The target is a zinc ribbon family protein from Actinomycetes, possibly just one domain of it: MFLIFGWRTKAHHVGTVTATCRVCGRHGNLLVVREVTRLSLFFIPLIPVRTRHLLRCASPYCGAAVKVSATEARRLLDAGTA

The starting design is a helical minibinder of 87 residues: SAYAYIAIFKRIIELTLELMEILVKLNGGKHLHEKKSFERLFARIYEKYVNYMLNEISDDEEDRLFDEIRRVFHDAGNFINMLIANQ

Predicted complex (target, then binder):
């Protein structure tokens, strides 16, 4: 039995901002992460079908992530809290 | 862009259905009703995907959509494997 379709989601770190994590309450670094979900075909290369953005708390004891819009992610990065 | 994602998704569906058509013909036309069922399922997820890419939907609706998409392609893959195994 062979899998014809694959389904993969990979996260890419696109930047870091300074803000308060809503989950742990710590004011510190939040990672702006772009998640790309790809569908693969046996005979066609990996093809992106979804892109979304998350803010992930940098604390190793928290690590919580909250979904944000692409516009909000861009705005946060442009605001230069880095 | 949203339109690029939509075009790519449509192309994936088209290629999958073309492969199914070839395999059904190689099986002497058997299982055509199952291929027709996949045509309807793909049309449904395509319409939902277009709405997702062009409009806002809730997080729950998005999760359900991508679960459905994954299931439809998984089932399509199993059907293709069955058609190949019958050669």
């Amino acid at each position: 039995m062979f899998l014809i379709f694959g389904w993969r989601t990979k996260a890419h770190h696109v930047g870091t901002v300074t803000a308060t994590c809503r989950v742990c309450g710590r004011h510190g670094n939040l990672l702006v992460v772009r998640e790309v979900t790809r569908l693969s075909l046996f005979f066609i290369p990996l093809i992106p079908v979804r892109t979304r953005h998350l803010l992930r708390c940098a604390s190793p004891y928290c690590g919580a992530a909250v979904k944000v819009s692409a516009t909000e992610a861009r705005r946060l990065l442009d605001a230069g809290t880095a | 862009s949203a339109y690029a994602y939509i075009a790519i998704f449509k192309r994936i569906i088209e290629l999958t259905l073309e492969l199914m058509e070839i395999l059904v013909k190689l099986n002497g036309g058997k299982h055509l009703h199952e291929k027709k069922s996949f045509e309807r399922l793909f049309a449904r997820i395509y319409e939902k995907y277009v709405n997702y890419m062009l409009n806002e939907i809730s997080d729950d609706e998005e999760d359900r959509l991508f679960d459905e998409i994954r299931r439809v392609f998984h089932d399509a893959g199993n059907f293709i494997n069955m058609l190949i195994a019958n050669q």

The site is a largely hydrophobic patch of target strands, including Phe5, Trp7, Leu39, Ile47 and Val49, bordered by positively charged Arg50 and Lys67. All structures and binding outcomes here are computational predictions, and none comes from an experiment. Each mutant is compared with the parent sequence, the best design so far, and its edits carry forward only if it improves on that parent.

What does Phe9Tyr do in the binder's first helix?

Prediction: Binding is essentially unchanged. Phenylalanine only grazes the target's Val49, and tyrosine makes no lasting contact, so the added hydroxyl seems to find no partner.

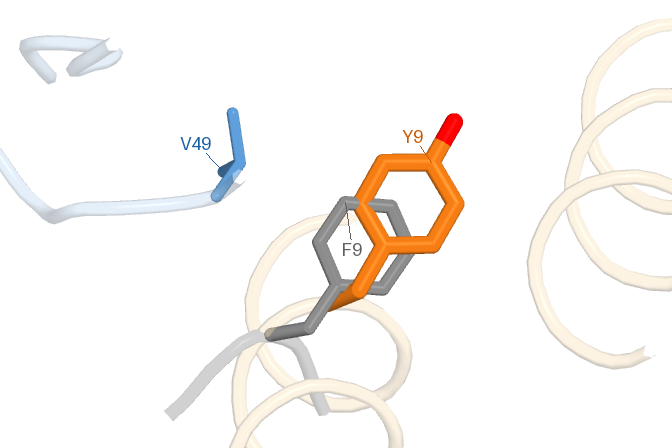
Phe9Tyr near target Val49, with the old side chain in gray, the new one in orange and the target in blue. Only one of the repeated predictions is pictured each time, with dashes for its possible hydrogen bonds; a bond that most other predictions lack is treated as absent in the text.

What about Ile69Val with Phe73Met, in the third helix?

Prediction: The pair leaves expected binding about level. Valine keeps isoleucine's contact with target Trp7, and methionine covers target Phe5 and Leu39 as phenylalanine does. A flexible nonpolar chain can apparently stand in for the ring.

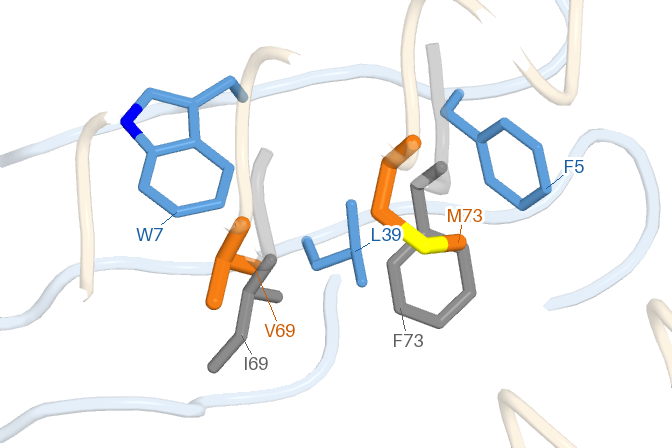
Ile69Val and Phe73Met with target Phe5, Trp7 and Leu39.

How does Phe73Asn fare?

Prediction: This edit is predicted to diminish binding. The parent's ring lies against target Phe5 and Leu39, whereas the mutant cannot be placed reliably on the target. A short polar amide is probably a poor cover for that greasy surface.

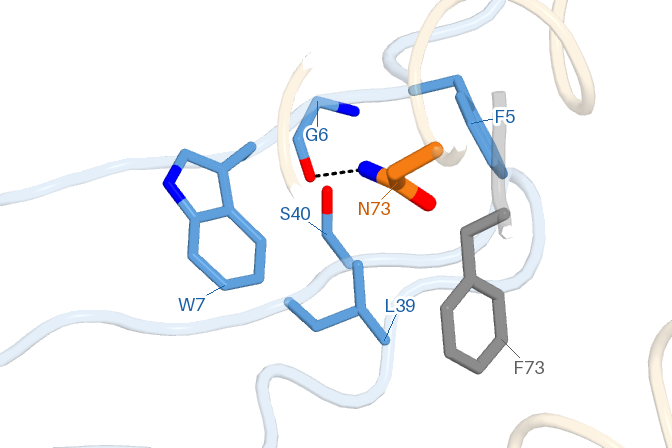
Phe73Asn with target residues including Phe5, Trp7 and Leu39.

What happens when Asp59Tyr accompanies Asn81Asp?

Prediction: There is no clear gain or loss. Binder position 59 trades a salt bridge with target Lys67 for packing against it. Asp81 keeps the hydrogen bond to the backbone of target Phe2, touching Met1 and Phe2 instead of Ile4.

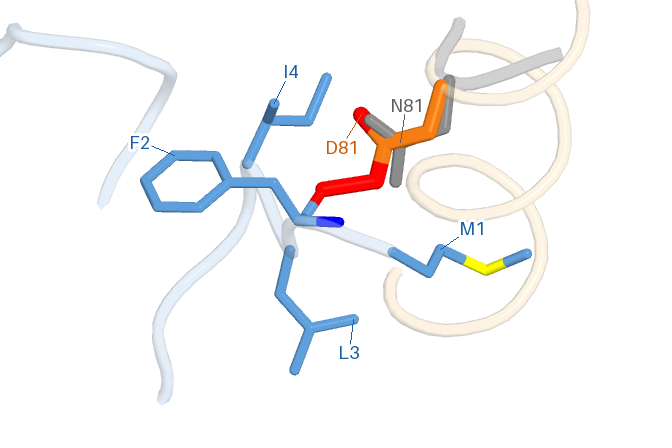
Asn81Asp beside target Met1, Phe2, Leu3 and Ile4.

What comes of Thr16Trp in the first helix?

Prediction: Modelled binding holds steady. Threonine touches target Phe5, and tryptophan also reaches Leu3 and Leu41. Other contacts drop away, including binder Phe73 against target Leu39, which may offset the wider coverage.

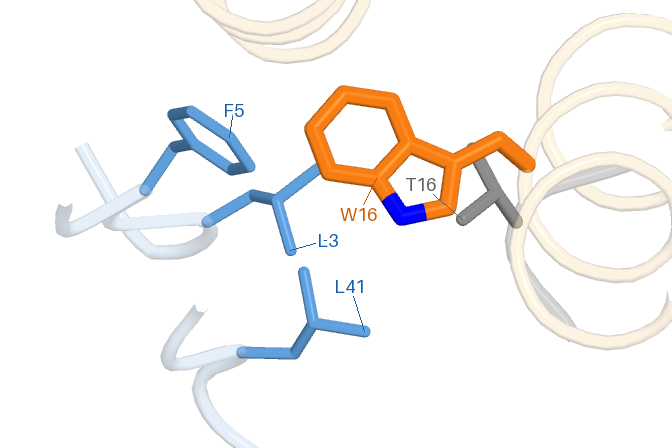
Thr16Trp with target Leu3, Phe5 and Leu41.

How does the design respond to Arg70Lys in the third helix?

Prediction: The edit is predicted to boost binding, and it joins the parent sequence. Both positively charged side chains rest against target Trp7. Elsewhere, binder Tyr49 and Phe66 lose their packing against target Val49 and Trp7, respectively. These contacts do not explain the improvement.

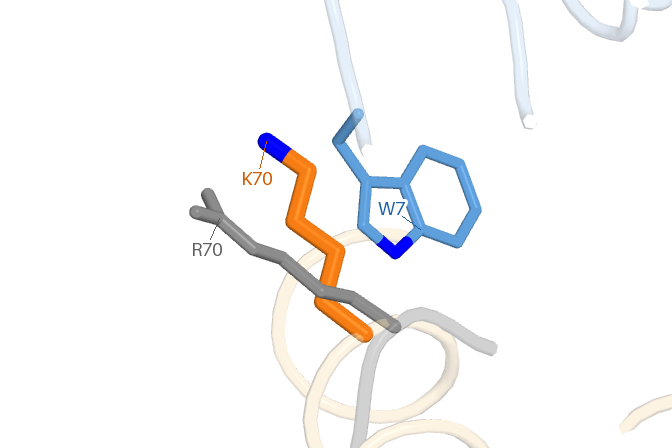
Arg70Lys beside target Trp7.

Does Asn81Gln, near the end of that helix, make a difference?

Prediction: Computed binding stays about the same. Asparagine touches target Met1 and Ile4 and hydrogen bonds to the Phe2 backbone, while the longer glutamine simply leans on Phe2. That hydrogen bond appears dispensable here.

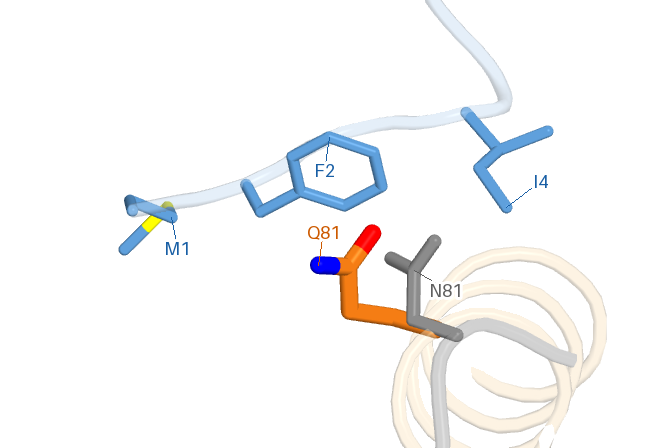
Asn81Gln with target Met1, Phe2 and Ile4.

What does Tyr49Lys do in the second helix?

Prediction: The result is neutral. Lysine, like tyrosine, hydrogen bonds to the backbone of the target's Val49, which may be why it is tolerated. Binder Tyr5 meanwhile moves its contacts from target Val49, Arg50 and Thr51 toward Ile47 and the Pro48 backbone.

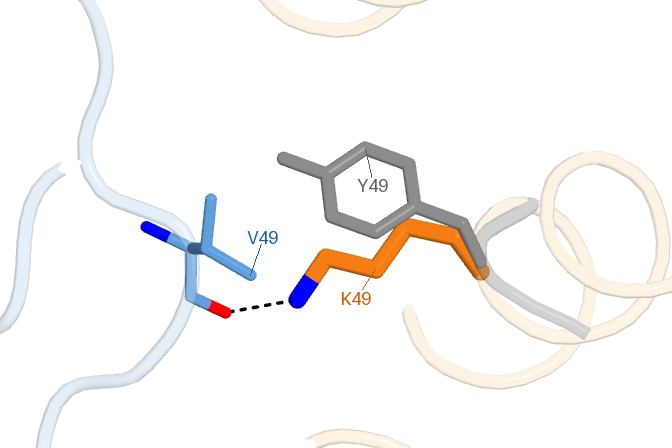
Tyr49Lys beside target Val49, with the old binder laid onto the new pose.

What follows from Ile69Trp in the third helix?

Prediction: A large predicted gain follows, and Trp69 enters the parent sequence. Isoleucine touches target Trp7, but tryptophan settles against Val49 and the binder shifts its pose. Binder Tyr5 and Phe9 now meet target Ile47, and binder Ile12 meets Leu46, while Tyr5 leaves target Val49, Arg50 and Thr51. Since the earlier mutant carrying valine here changes little, the broad indole ring plausibly seats the binder in a way smaller side chains cannot.

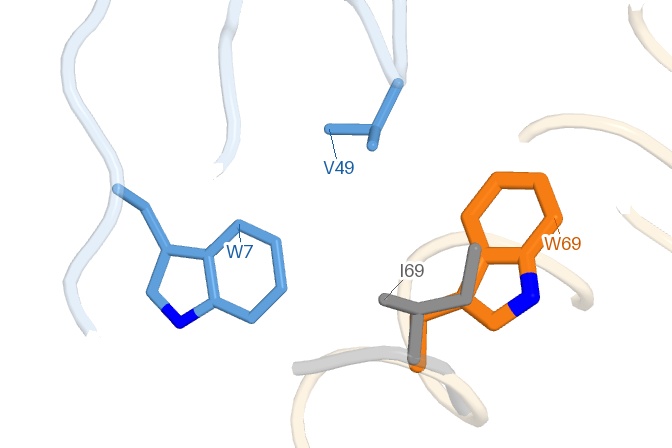
Ile69Trp with target Trp7 and Val49, the old binder overlaid on the new pose.

What is the effect of Asp63Pro in the same helix?

Prediction: The mutant shows a predicted loss of binding. Aspartate forms a salt bridge with target Arg52, whereas proline has no stable partner, and binder Glu62 stops packing against target Arg50. Proline both removes the charge and lacks the backbone NH used in helical hydrogen bonds, so either could contribute.

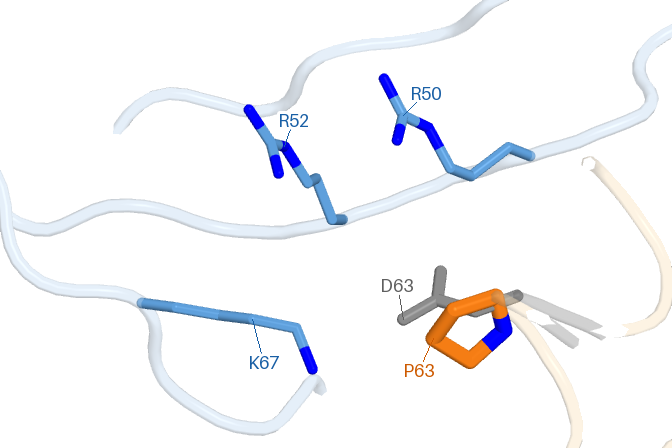
Asp63Pro with target Arg50, Arg52 and Lys67.

How does Glu56Asp, in a binder loop, turn out?

Prediction: Little changes in expected binding. Neither residue holds a contact with the target, and the edit preserves the negative charge.

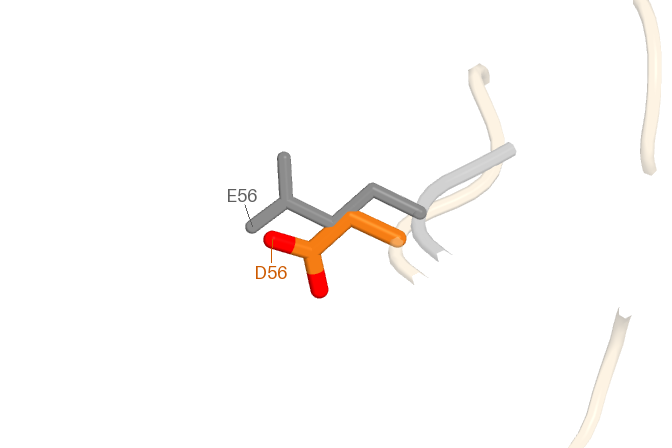
Glu56Asp, with no target residue close enough to draw.

What do His74Glu and Gly77Glu do together in the third helix?

Prediction: They are predicted to boost binding, and both pass into the parent sequence. His74 has no consistent partner, but Glu74 hydrogen bonds to target Trp7. Gly77 only brushes target Phe5, whereas Glu77 lies along Leu3, Ile4 and Phe5 and hydrogen bonds to the backbone of Ile4 and Phe5. Carboxylates can accept hydrogen bonds from indole and backbone NH groups, a likely reason they suit this otherwise greasy stretch. Neither edit is tested alone, so the credit cannot be divided.

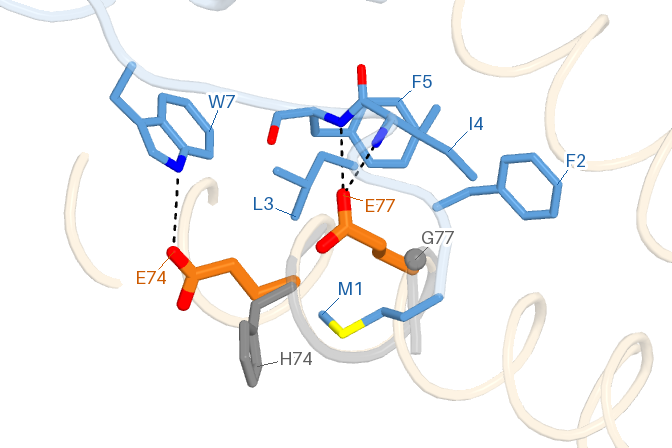
His74Glu and Gly77Glu with target residues including Leu3, Ile4, Phe5 and Trp7.

Where does Lys70Met lead?

Prediction: Binding is modelled as roughly equal to the parent's. Methionine lies against target Trp7 just as lysine does, suggesting that a positive charge is unnecessary here.

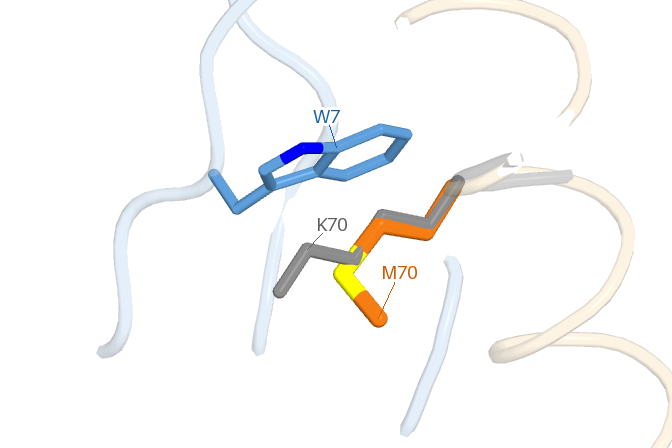
Lys70Met beside target Trp7.

How does Phe9Ile fare alongside Phe73Tyr?

Prediction: The combination is predicted to diminish binding sharply. Phe9 rests on target Ile47, but Ile9 only skims Leu39 and Val49. Tyr73 retains target Phe5 while giving up Trp7 and Leu39, and binder Tyr49 loses its hold on target Ile47 and the Pro48 backbone. A missing ring at 9, a hydroxyl in nonpolar surroundings at 73, or both may be responsible.

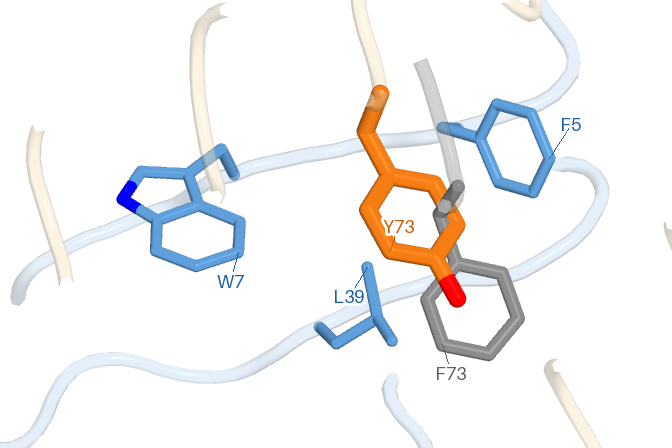
Phe73Tyr with target Phe5, Trp7 and Leu39.

What happens with Lys70Phe and Glu77Leu?

Prediction: A large loss of binding is expected. Phe70 still meets target Trp7, but binder Glu74 loses its hydrogen bond to that residue. Leu77 touches only target Ile4, and its side chain cannot reproduce glutamate's bonds to the backbone. The missing hydrogen bonds are a plausible cause, though the bulk of Phe70 may also matter.

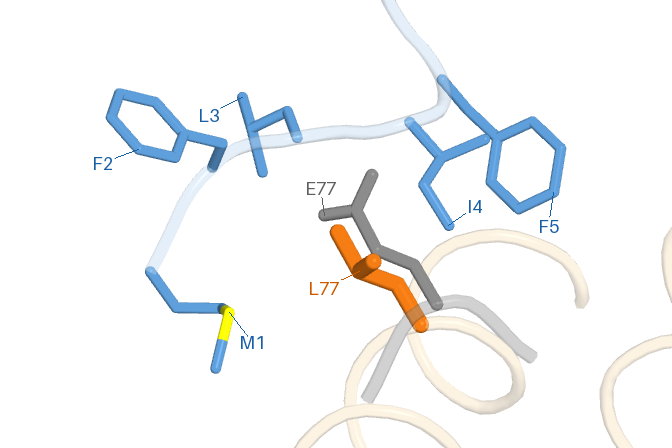
Glu77Leu with target residues Met1 through Phe5.

What do Phe9His and Thr16Gln do in the first helix?

Prediction: The predicted loss is steep. His9 keeps the contact with target Ile47, and Gln16 the one with Phe5. Elsewhere, binder Trp69 gains target Trp7 and Leu39, while binder Phe73, Glu74 and Ile80 lose target Leu39, Trp7 and Ile4, respectively. More polar side chains against hydrophobic partners may unsettle the wider interface, but the two effects cannot be separated.

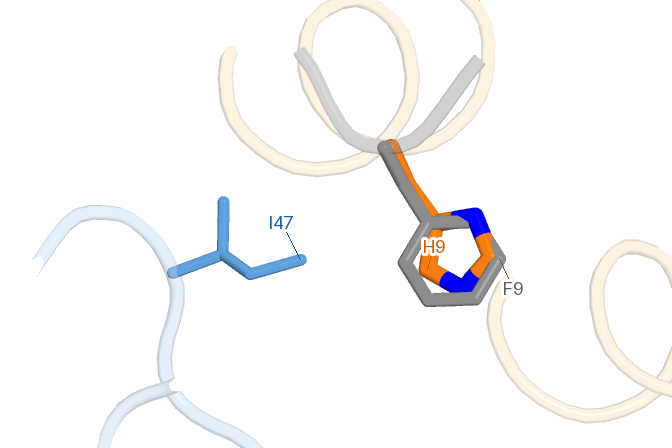
Phe9His beside target Ile47.

The best design overall carries Ile69Trp, Arg70Lys, His74Glu and Gly77Glu, with a confidently modelled interface and a large predicted gain over the start. Its sequence is: SAYAYIAIFKRIIELTLELMEILVKLNGGKHLHEKKSFERLFARIYEKYVNYMLNEISDDEEDRLFDEWKRVFEDAENFINMLIANQ

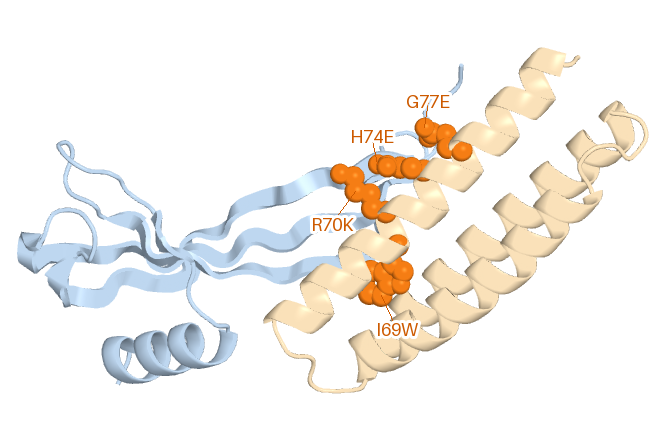
The whole final complex, with the target in pale blue, the binder in pale orange and side chains that differ from the start as orange spheres.

For this target, the predictions favor a hydrophobic face centered on the binder's third helix. Position 69 does best with tryptophan against target Val49, supported by binder Phe66. Position 73 suits a sizeable nonpolar side chain over target Phe5 and Leu39: phenylalanine, or methionine in the early design. At 70, an unbranched lysine or methionine suits target Trp7. From the other helices, binder Tyr5, Ile8, Phe9 and Tyr49 gather around target Ile47.

They also favor well-placed acidic groups: binder Glu74 and Glu77 together, hydrogen bonding to target Trp7 and the backbone of Ile4 and Phe5, and binder Asp63, which pairs with target Arg50 and Lys67 in the final model. Binder positions 49, 56, 59 and 81 tolerate the replacements tried. The edits to avoid are asparagine at 73 and proline at 63, along with the pairs Phe9Ile with Phe73Tyr, Lys70Phe with Glu77Leu, and Phe9His with Thr16Gln, each of which gives up modelled packing or hydrogen bonds along the target's strands.